# Side-chain changes in a minibinder for replication protein P

The target, replication protein P: MPTSTAWHDDYAQEMRQLTKELVRLFGEWQLNFGNKAKAEDYPTQKAILWAKVIMHLQPTAKQWQQAKQRSILEEWPPSSARDLLALADTNGKSYPNSRQAYLDAAQRKYVHAVVYETARRVGFSDMRSKAEAITYPCWQQIYPKVCQEHNNGATFVLPQSRQIAHKHIPMSSDSPMAATVDTFLREFGRQSM

The starting binder, 63 residues long: SFMDFFKILEGSLPELNKIFNKLFKKSLEESKKDPGKTKENYDKFSDDFSKEFDKVLEEGAKQ

Here is the predicted structure of the unmutated complex.
């Protein structure tokens, strides 16, 4: 089908489709949630605004279908497009590429708490001293599980600071602010893509 | 253009809201009379709204 105007291009077609799907979903919420989902809460303008957010967040088709299916199982309808998408597996939290995270961990670089926790489970000493042929297969089994645990709400510590290699500082005295800032900057950078 | 698409959508909102309210209310009233047809009525509402949505945007694009 030829694309001949702005309202017929790929972006416009996806927005039209998402808007229609959201209108349908909002109607299902009104049927499913009773007084928790009143008609005045779901004007067509809301469907358009949420479609914009969803286009920006770029869920996979699988994530989108999961989010919709799971939304009717909640006690309350989701309050935002982000809350809706958070119901899907592989949520809005981003985790470093597994191969790059392994290479970073072998150099004591921990860009995310899940990288540190995985290195801990593999063994910090092994990560430094054993061949990749021994440690990488172990990493490959553990890393997805750690990410899944974090995605499900587990909290992991990231005690490393970016200054630990320059100062003779006891491990327990590393700045929590430096670890917190590093985590924030990484998550912020991911969302900018 | 991207801005042209959103201009058409925003200009169409009053009509789209009227159509939604009319069709959804009709679906609910028919389902109250025959609850066994609730899914059928909702599927019809969804299809009818989708068709009217495209029609309203097409008319808006002619400006």
């Amino acid at each position: 089908m030829p694309t001949s105007t702005a309202w017929h291009d790929d972006y416009a077609q996806e927005m039209r489709q998402l808007t229609k799907e959201l209108v349908r979903l909002f109607g299902e919420w009104q049927l499913n949630f009773g007084n928790k989902a009143k008609a005045e809460d779901y004007p067509t303008q809301k469907a358009i605004l949420w479609a914009k957010v969803i286009m920006h967040l770029q869920p996979t088709a699988k994530q989108w279908q999961q989010a919709k299916q799971r939304s009717i199982l909640e006690e309350w309808p989701p309050s935002s497009a982000r809350d809706l998408l958070a119901l899907a597996d592989t949520n809005g939290k981003s985790y470093p590429n597994s191969r790059q995270a392994y290479l970073d961990a072998a150099q004591r670089k921990y860009v995310h708490a899940v990288v540190y926790e995985t290195a801990r489970r593999v063994g910090f000493s092994d990560m430094r001293s054993k061949a990749e042929a021994i440690t990488y297969p172990c990493w490959q089994q553990i890393y997805p599980k750690v990410c899944q645990e974090h995605n499900n709400g587990a909290t992991f510590v990231l005690p490393q600071s970016r200054q630990i290699a320059h100062k003779h500082i006891p491990m327990s005295s590393d700045s929590p602010m430096a670890a917190t800032v590093d985590t924030f900057l990484r998550e912020f950078g991911r969302q900018s893509m | 253009s991207f801005m042209d698409f959103f201009k058409i959508l925003e200009g169409s909102l009053p009509e789209l809201n009227k159509i939604f309210n009319k069709l959804f209310k009709k679906s609910l009233e028919e389902s109250k009379k025959d609850p066994g047809k609730t899914k059928e009525n909702y599927d019809k509402f969804s299809d009818d709204f989708s068709k009217e949505f495209d029609k309203v945007l097409e008319e808006g694009a002619k400006q």

The binder lays two helices across a mostly helical site. Helix 1 meets a stretch that includes the target's Tyr11, Met15, Thr44 and Ile48. Helix 2 follows the target's Arg16, Lys20 and Arg24, whose side chains offer both charged tips and greasy stems. All structures and changes in binding described here are computed predictions, with nothing measured. Each design is made from the running best and compared with it.

Design 1. Leu13→Ala trims a helix 1 side chain that rests against the target's Thr44, Gln45 and Ile48. If I had to sum up the predicted effect in a word, it'd be better, and by a wide margin. Alanine touches only Gln45, so the leucine may have been crowding a place where the helix needs to sit close. This design becomes the running best.

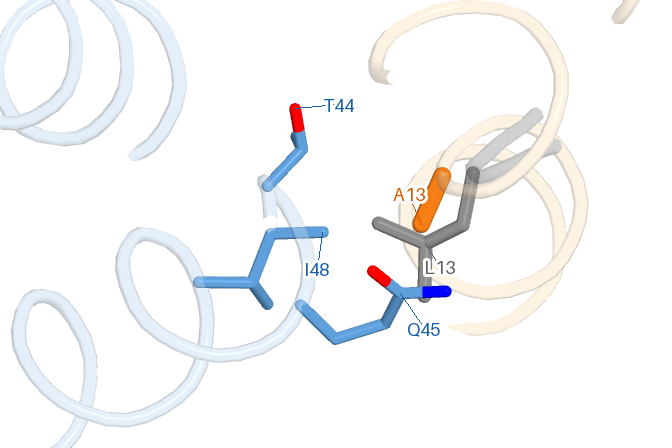
Leu13→Ala beside target Thr44, Gln45 and Ile48, with the old side chain in gray, the new one in orange and target residues in blue. Each close-up shows one of several predicted models, with close polar atoms joined by dashes; the discussion ignores those that don't recur across predictions.

Design 2. Ser46→Tyr replaces a helix 2 serine that touches and hydrogen-bonds to the target's Arg24. My guess from the prediction is that it leaves binding about unchanged. Tyrosine gives up the hydrogen bond but lies against both Lys20 and Arg24 of the target, plausibly an even trade. The running best keeps Ser46.

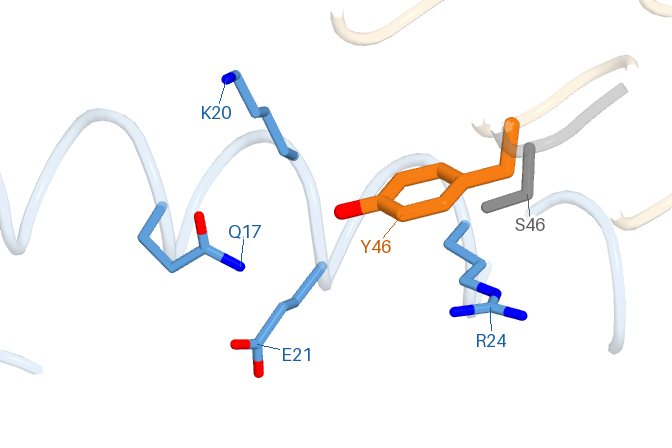
Ser46→Tyr with target Gln17, Lys20, Glu21 and Arg24.

Design 3. Phe5→Tyr adds a hydroxyl to a helix 1 ring nestled among the target's Ala12, Met15 and Arg16. Applied to this binder, it is predicted to yield a looser hold on the target. Tyrosine hydrogen-bonds to the backbone of Ala12 and Arg16 but no longer packs against Arg16. The new bonds may not repay the cost of stripping water from the hydroxyl, and Phe5 stays.

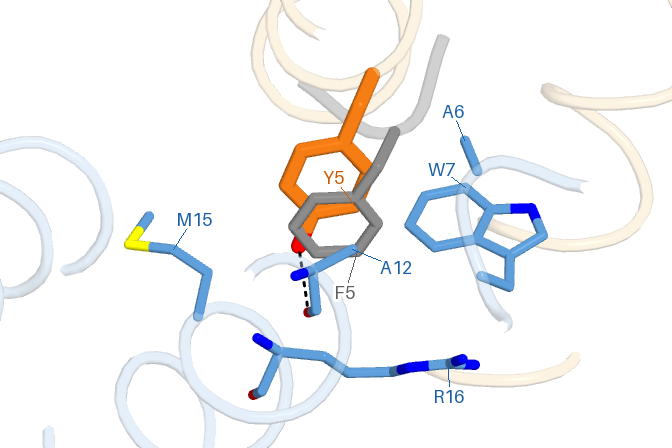
Phe5→Tyr near target Trp7, Ala12, Met15 and Arg16.

Design 4. Leu9→Ile moves the branch point of a helix 1 side chain that touches the target's Ile48. In a word, the predicted result is worse. Isoleucine still reaches Ile48, and the binder's Asp54 gains a salt bridge to target Arg16, so the contacts don't explain the decline. Branching next to the backbone may suit the helix less well. Leu9 remains.

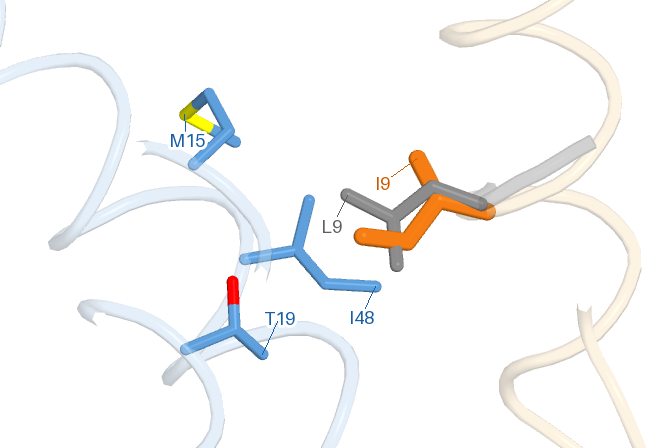
Leu9→Ile with target Met15, Thr19 and Ile48.

Design 5. Glu10→Arg reverses the charge of a helix 1 residue that forms a salt bridge with the target's Lys52. Going by the prediction, my guess is that it weakens binding greatly. Arginine finds no lasting partner, and the binder's Ser50 loses its packing against target Lys20. The likely problem is that an attraction to Lys52 gives way to a positive charge near another positive charge. Glu10 is kept.

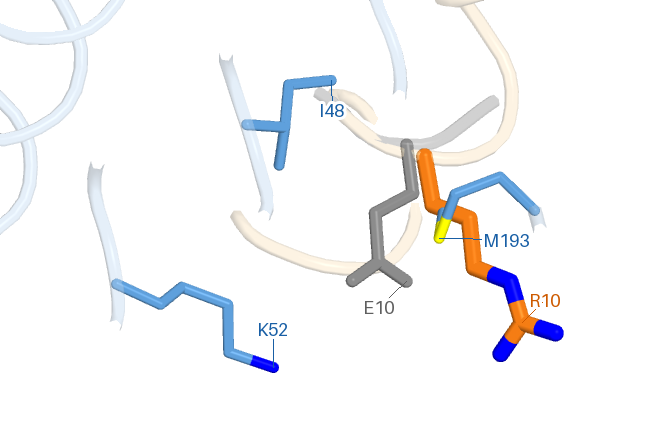
Glu10→Arg near target Ile48 and Lys52.

Design 6. Leu57→Gln puts a polar amide on helix 2, where leucine leans on the target's Arg16. In this binder, the mutation yields a far looser predicted complex. Glutamine makes no consistent contact with the target, and the binder shifts position. Leucine probably helps seat this end of the helix by covering the arginine's hydrocarbon stem, and it stays.

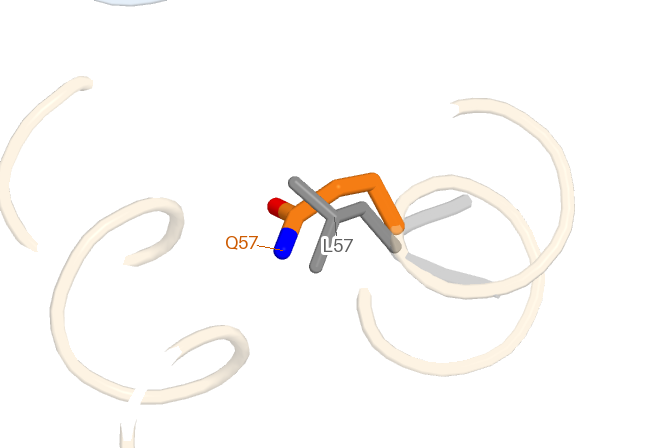
Leu57→Gln, with the old binder overlaid on the new pose and no target residue near enough to draw.

Design 7. Ser50→Gln lengthens a helix 2 residue that touches and hydrogen-bonds to the target's Lys20. My one-word summary of the prediction would be worse, and much worse at that. Glutamine still touches Lys20, but the hydrogen bond goes, the binder moves, and its Ser46 stops packing against target Arg24. The longer side chain may overshoot a partner that serine reaches neatly. Ser50 is retained.

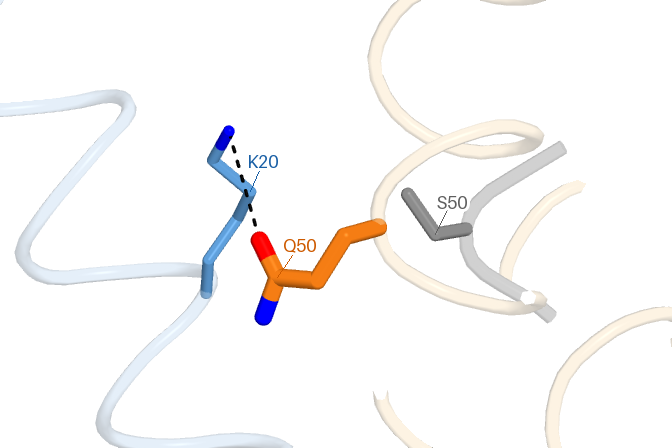
Ser50→Gln beside target Lys20.

Design 8. Lys39→Phe swaps a charge for an aromatic ring at a helix 2 position with no persistent target contact. My guess is that it weakens binding, as the computation predicts. Phenylalanine finds no stable contact either, so the interface offers no clear explanation. The running best keeps Lys39.

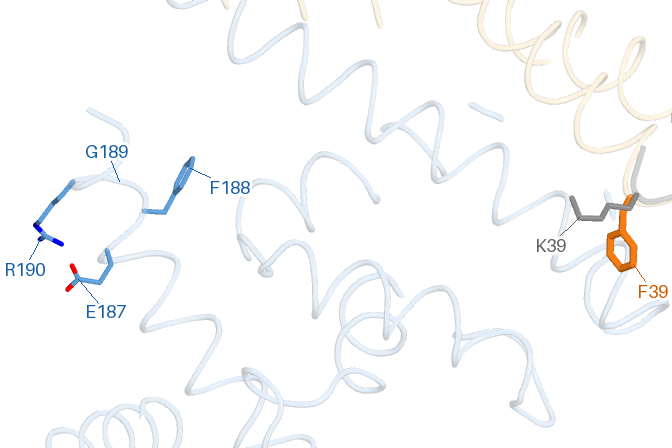
Lys39→Phe with target Glu187, Phe188, Gly189 and Arg190.

Design 9. Leu9→Tyr puts a large ring in place of the helix 1 leucine next to the target's Ile48. Applied here, it yields a binder predicted to be far looser. Tyrosine reaches target Thr19 as well as Ile48, but the binder is displaced, perhaps to make room. Together with the isoleucine result, this suggests that both size and shape matter here. Leu9 stays.

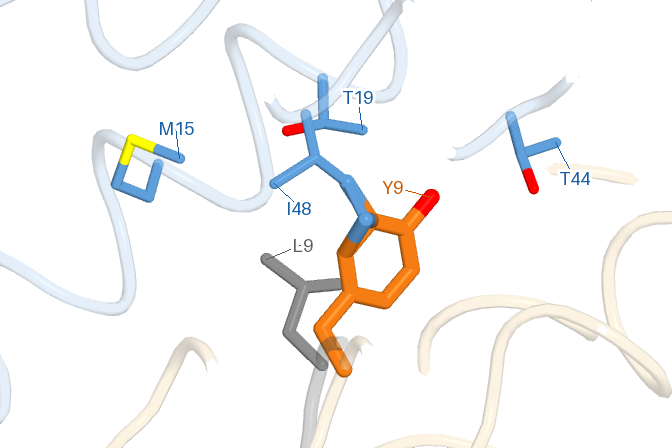
Leu9→Tyr among target Met15, Thr19, Thr44 and Ile48.

Design 10. Phe2→Arg changes a residue near the start of helix 1, which touches the target's Tyr11 in the starting design but has no dependable contact in the running best. If I had to give the prediction one word, it'd be better. Arginine lies against Tyr11, and the binder's Leu28 picks up target Leu31. Arginine may suit this edge because it can pair with an aromatic ring while remaining comfortable in water. Arg2 joins Ala13 in the running best.

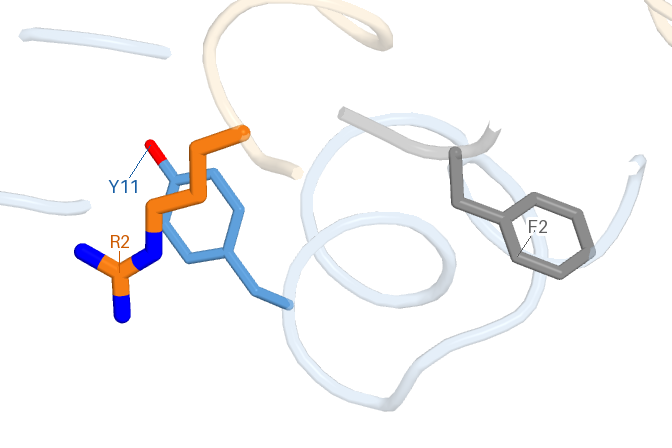
Phe2→Arg beside target Tyr11, with the old binder overlaid on the new pose.

Design 11. Phe5→Ser and Phe53→Ser remove a ring from each helix. Phe5 sits against the target's Trp7, Ala12, Met15 and Arg16, while Phe53 covers its Arg16, Thr19 and Lys20. I'd expect from the modelling that the pair weakens binding severely. Ser5 keeps only Ala12, and Ser53 just grazes Lys20. The binder's Leu9 gains target Met15, but its Glu10 and Asp43 lose their salt bridges and its Asn17 leaves target Pro43. Lost hydrophobic burial is the likely cause, though the blame can't be divided between the mutations. Neither is kept.

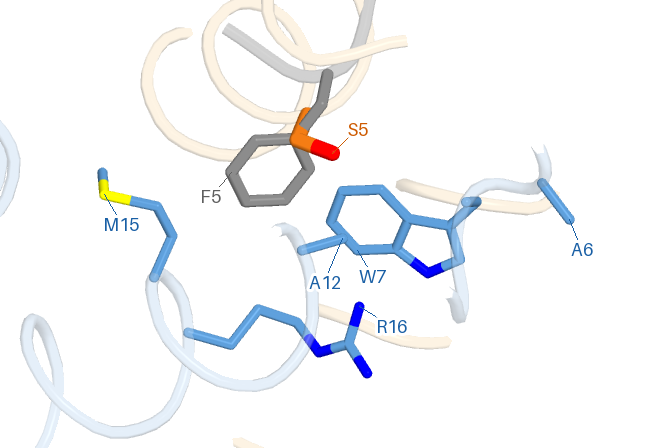
Phe5→Ser near target Trp7, Ala12, Met15 and Arg16.

Design 12. Phe24→Gln and Ser50→Tyr come together. On helix 1, Phe24 covers the target's Gly27, Gln30 and Leu31, and on helix 2, Ser50 touches and hydrogen-bonds to target Lys20. Applied to this binder, they yield much looser predicted binding. Gln24 only brushes Gly27 and Gln30, while Tyr50 lies along target Lys20 and Arg24 without the hydrogen bond. Either loss could be responsible, and both mutations are dropped.

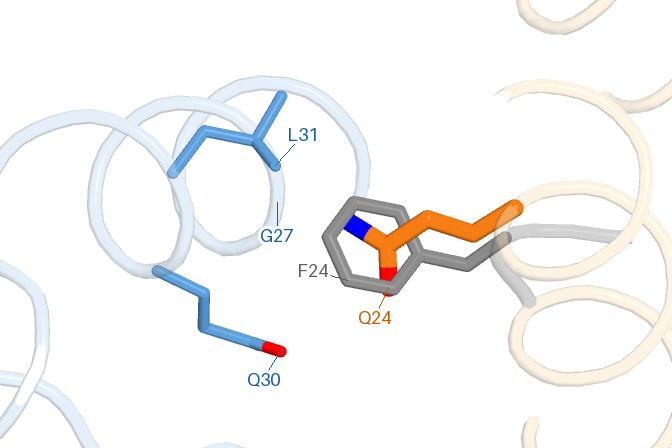
Phe24→Gln with target Gly27, Gln30 and Leu31.

Design 13. Phe53→Ile puts a smaller hydrophobic side chain where helix 2 meets the target's Arg16, Thr19 and Lys20. Summed up in a word, the prediction is worse, by a long way. The binder can't be placed reliably, so there are no new contacts to interpret. Greasiness alone seems insufficient, and the broad, flat ring may be what fits. Phe53 remains.

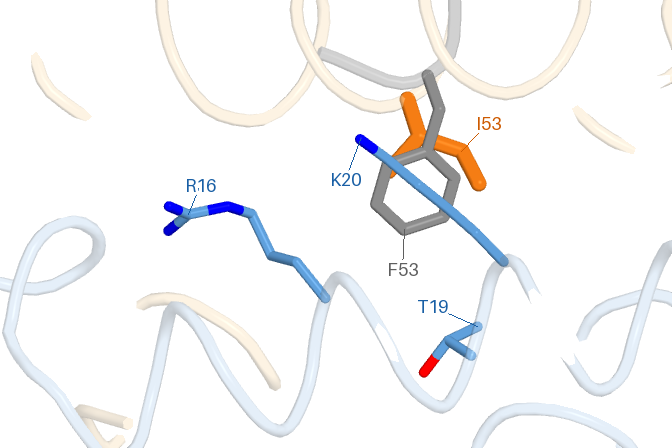
Phe53→Ile overlaid on the earlier design's pose, with target Arg16, Thr19 and Lys20.

Design 14. Phe24→Leu exchanges the helix 1 ring over the target's Gly27, Gln30 and Leu31 for a branched chain. My guess, following the prediction, is that it weakens binding sharply. The modelled placement is too uncertain to give contacts. Glycine has no side chain, so Gly27 plausibly leaves a hollow that phenylalanine fills better than leucine or glutamine. Phe24 stays.

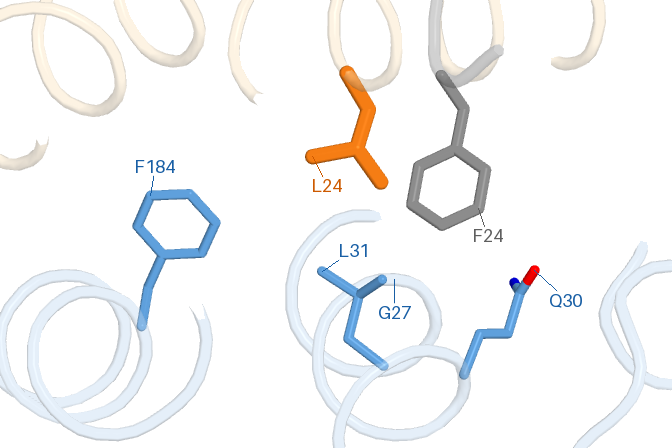
Phe24→Leu with target Gly27, Gln30, Leu31 and Phe184.

Design 15. Phe20→Gln and Tyr42→Leu alter both helices. On helix 1, Phe20 touches the target's Val23. On helix 2, Tyr42 lies across target Arg24, Gly27, Glu28 and Leu31, hydrogen-bonding to the backbone of Arg24 and Glu28. Applied together, they yield a binder predicted to be tighter. Gln20 keeps Val23 and hydrogen-bonds to a target loop, through the backbone of the target's own Tyr42 and the backbone and side chain of the adjoining Thr44. Leu42 keeps the old packing without the hydrogen bonds. Elsewhere, the binder's Leu16, Thr38 and Phe45 gain contacts with target Thr44, Leu31 and Val23 respectively, while its Leu28 leaves Leu31 and its Ser46 and Ser50 lose their hydrogen bonds. The new bonds around Thr44 may outweigh those losses, but neither mutation can be credited alone. Both are carried forward.

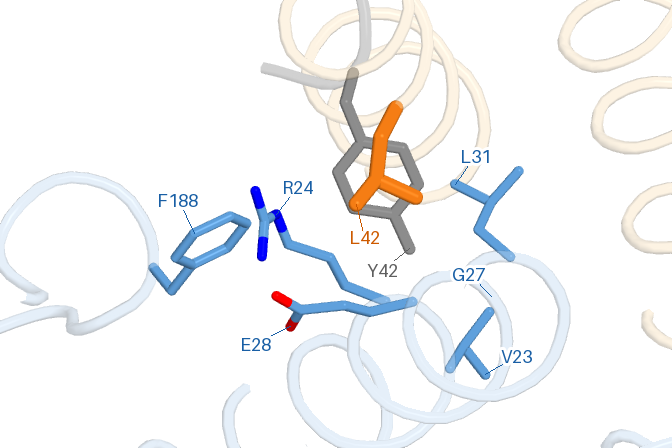
Tyr42→Leu among target Val23, Arg24, Gly27, Glu28 and Leu31.

The best design overall is design 15, which carries Phe2→Arg, Leu13→Ala, Phe20→Gln and Tyr42→Leu. It is predicted to bind far better than the start, and its interface is modelled with confidence.

Its sequence: SRMDFFKILEGSAPELNKIQNKLFKKSLEESKKDPGKTKENLDKFSDDFSKEFDKVLEEGAKQ

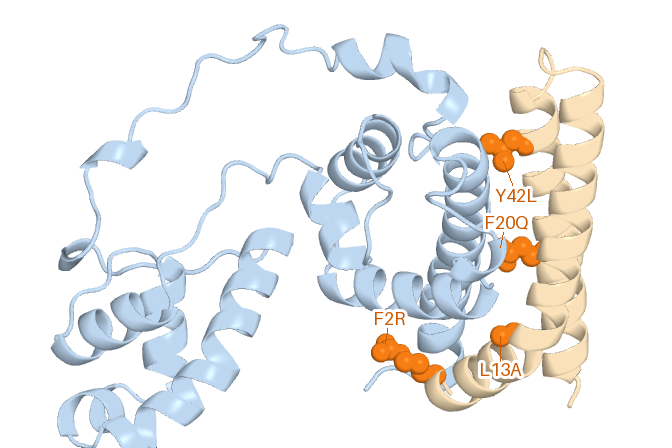
The final complex, with the target in pale blue, the binder in pale orange and the side chains that differ from the start as orange spheres.

So what does this target want? The predictions favor well-fitted hydrophobic side chains along its helical face: the binder's Phe5 against target Ala12, Met15 and Arg16, Phe24 over target Gly27, and Phe53 across target Arg16, Thr19 and Lys20. Leucines suit binder positions 9 and 57, beside target Ile48 and Arg16 respectively. Around these, acidic residues meet the target's positive charges, with the binder's Glu10 pairing with Lys52, Asp43 with Arg24, and Asp54 with Arg16 and Lys20. Of those acids, only Glu10 is tested directly.

The predictions also favor a small residue at binder position 13, arginine at position 2 and, as a pair, glutamine at 20 with leucine at 42. Position 46 tolerates serine or tyrosine, whereas position 50 appears to prefer staying small, even though its hydrogen bond is absent from the final design. They argue against reversing the charge at 10, putting glutamine at 57 or phenylalanine at 39, and shrinking the rings at 24 and 53. Even mild-looking swaps such as Phe5→Tyr and Leu9→Ile lower predicted binding, so similar chemistry is no guarantee of a similar fit.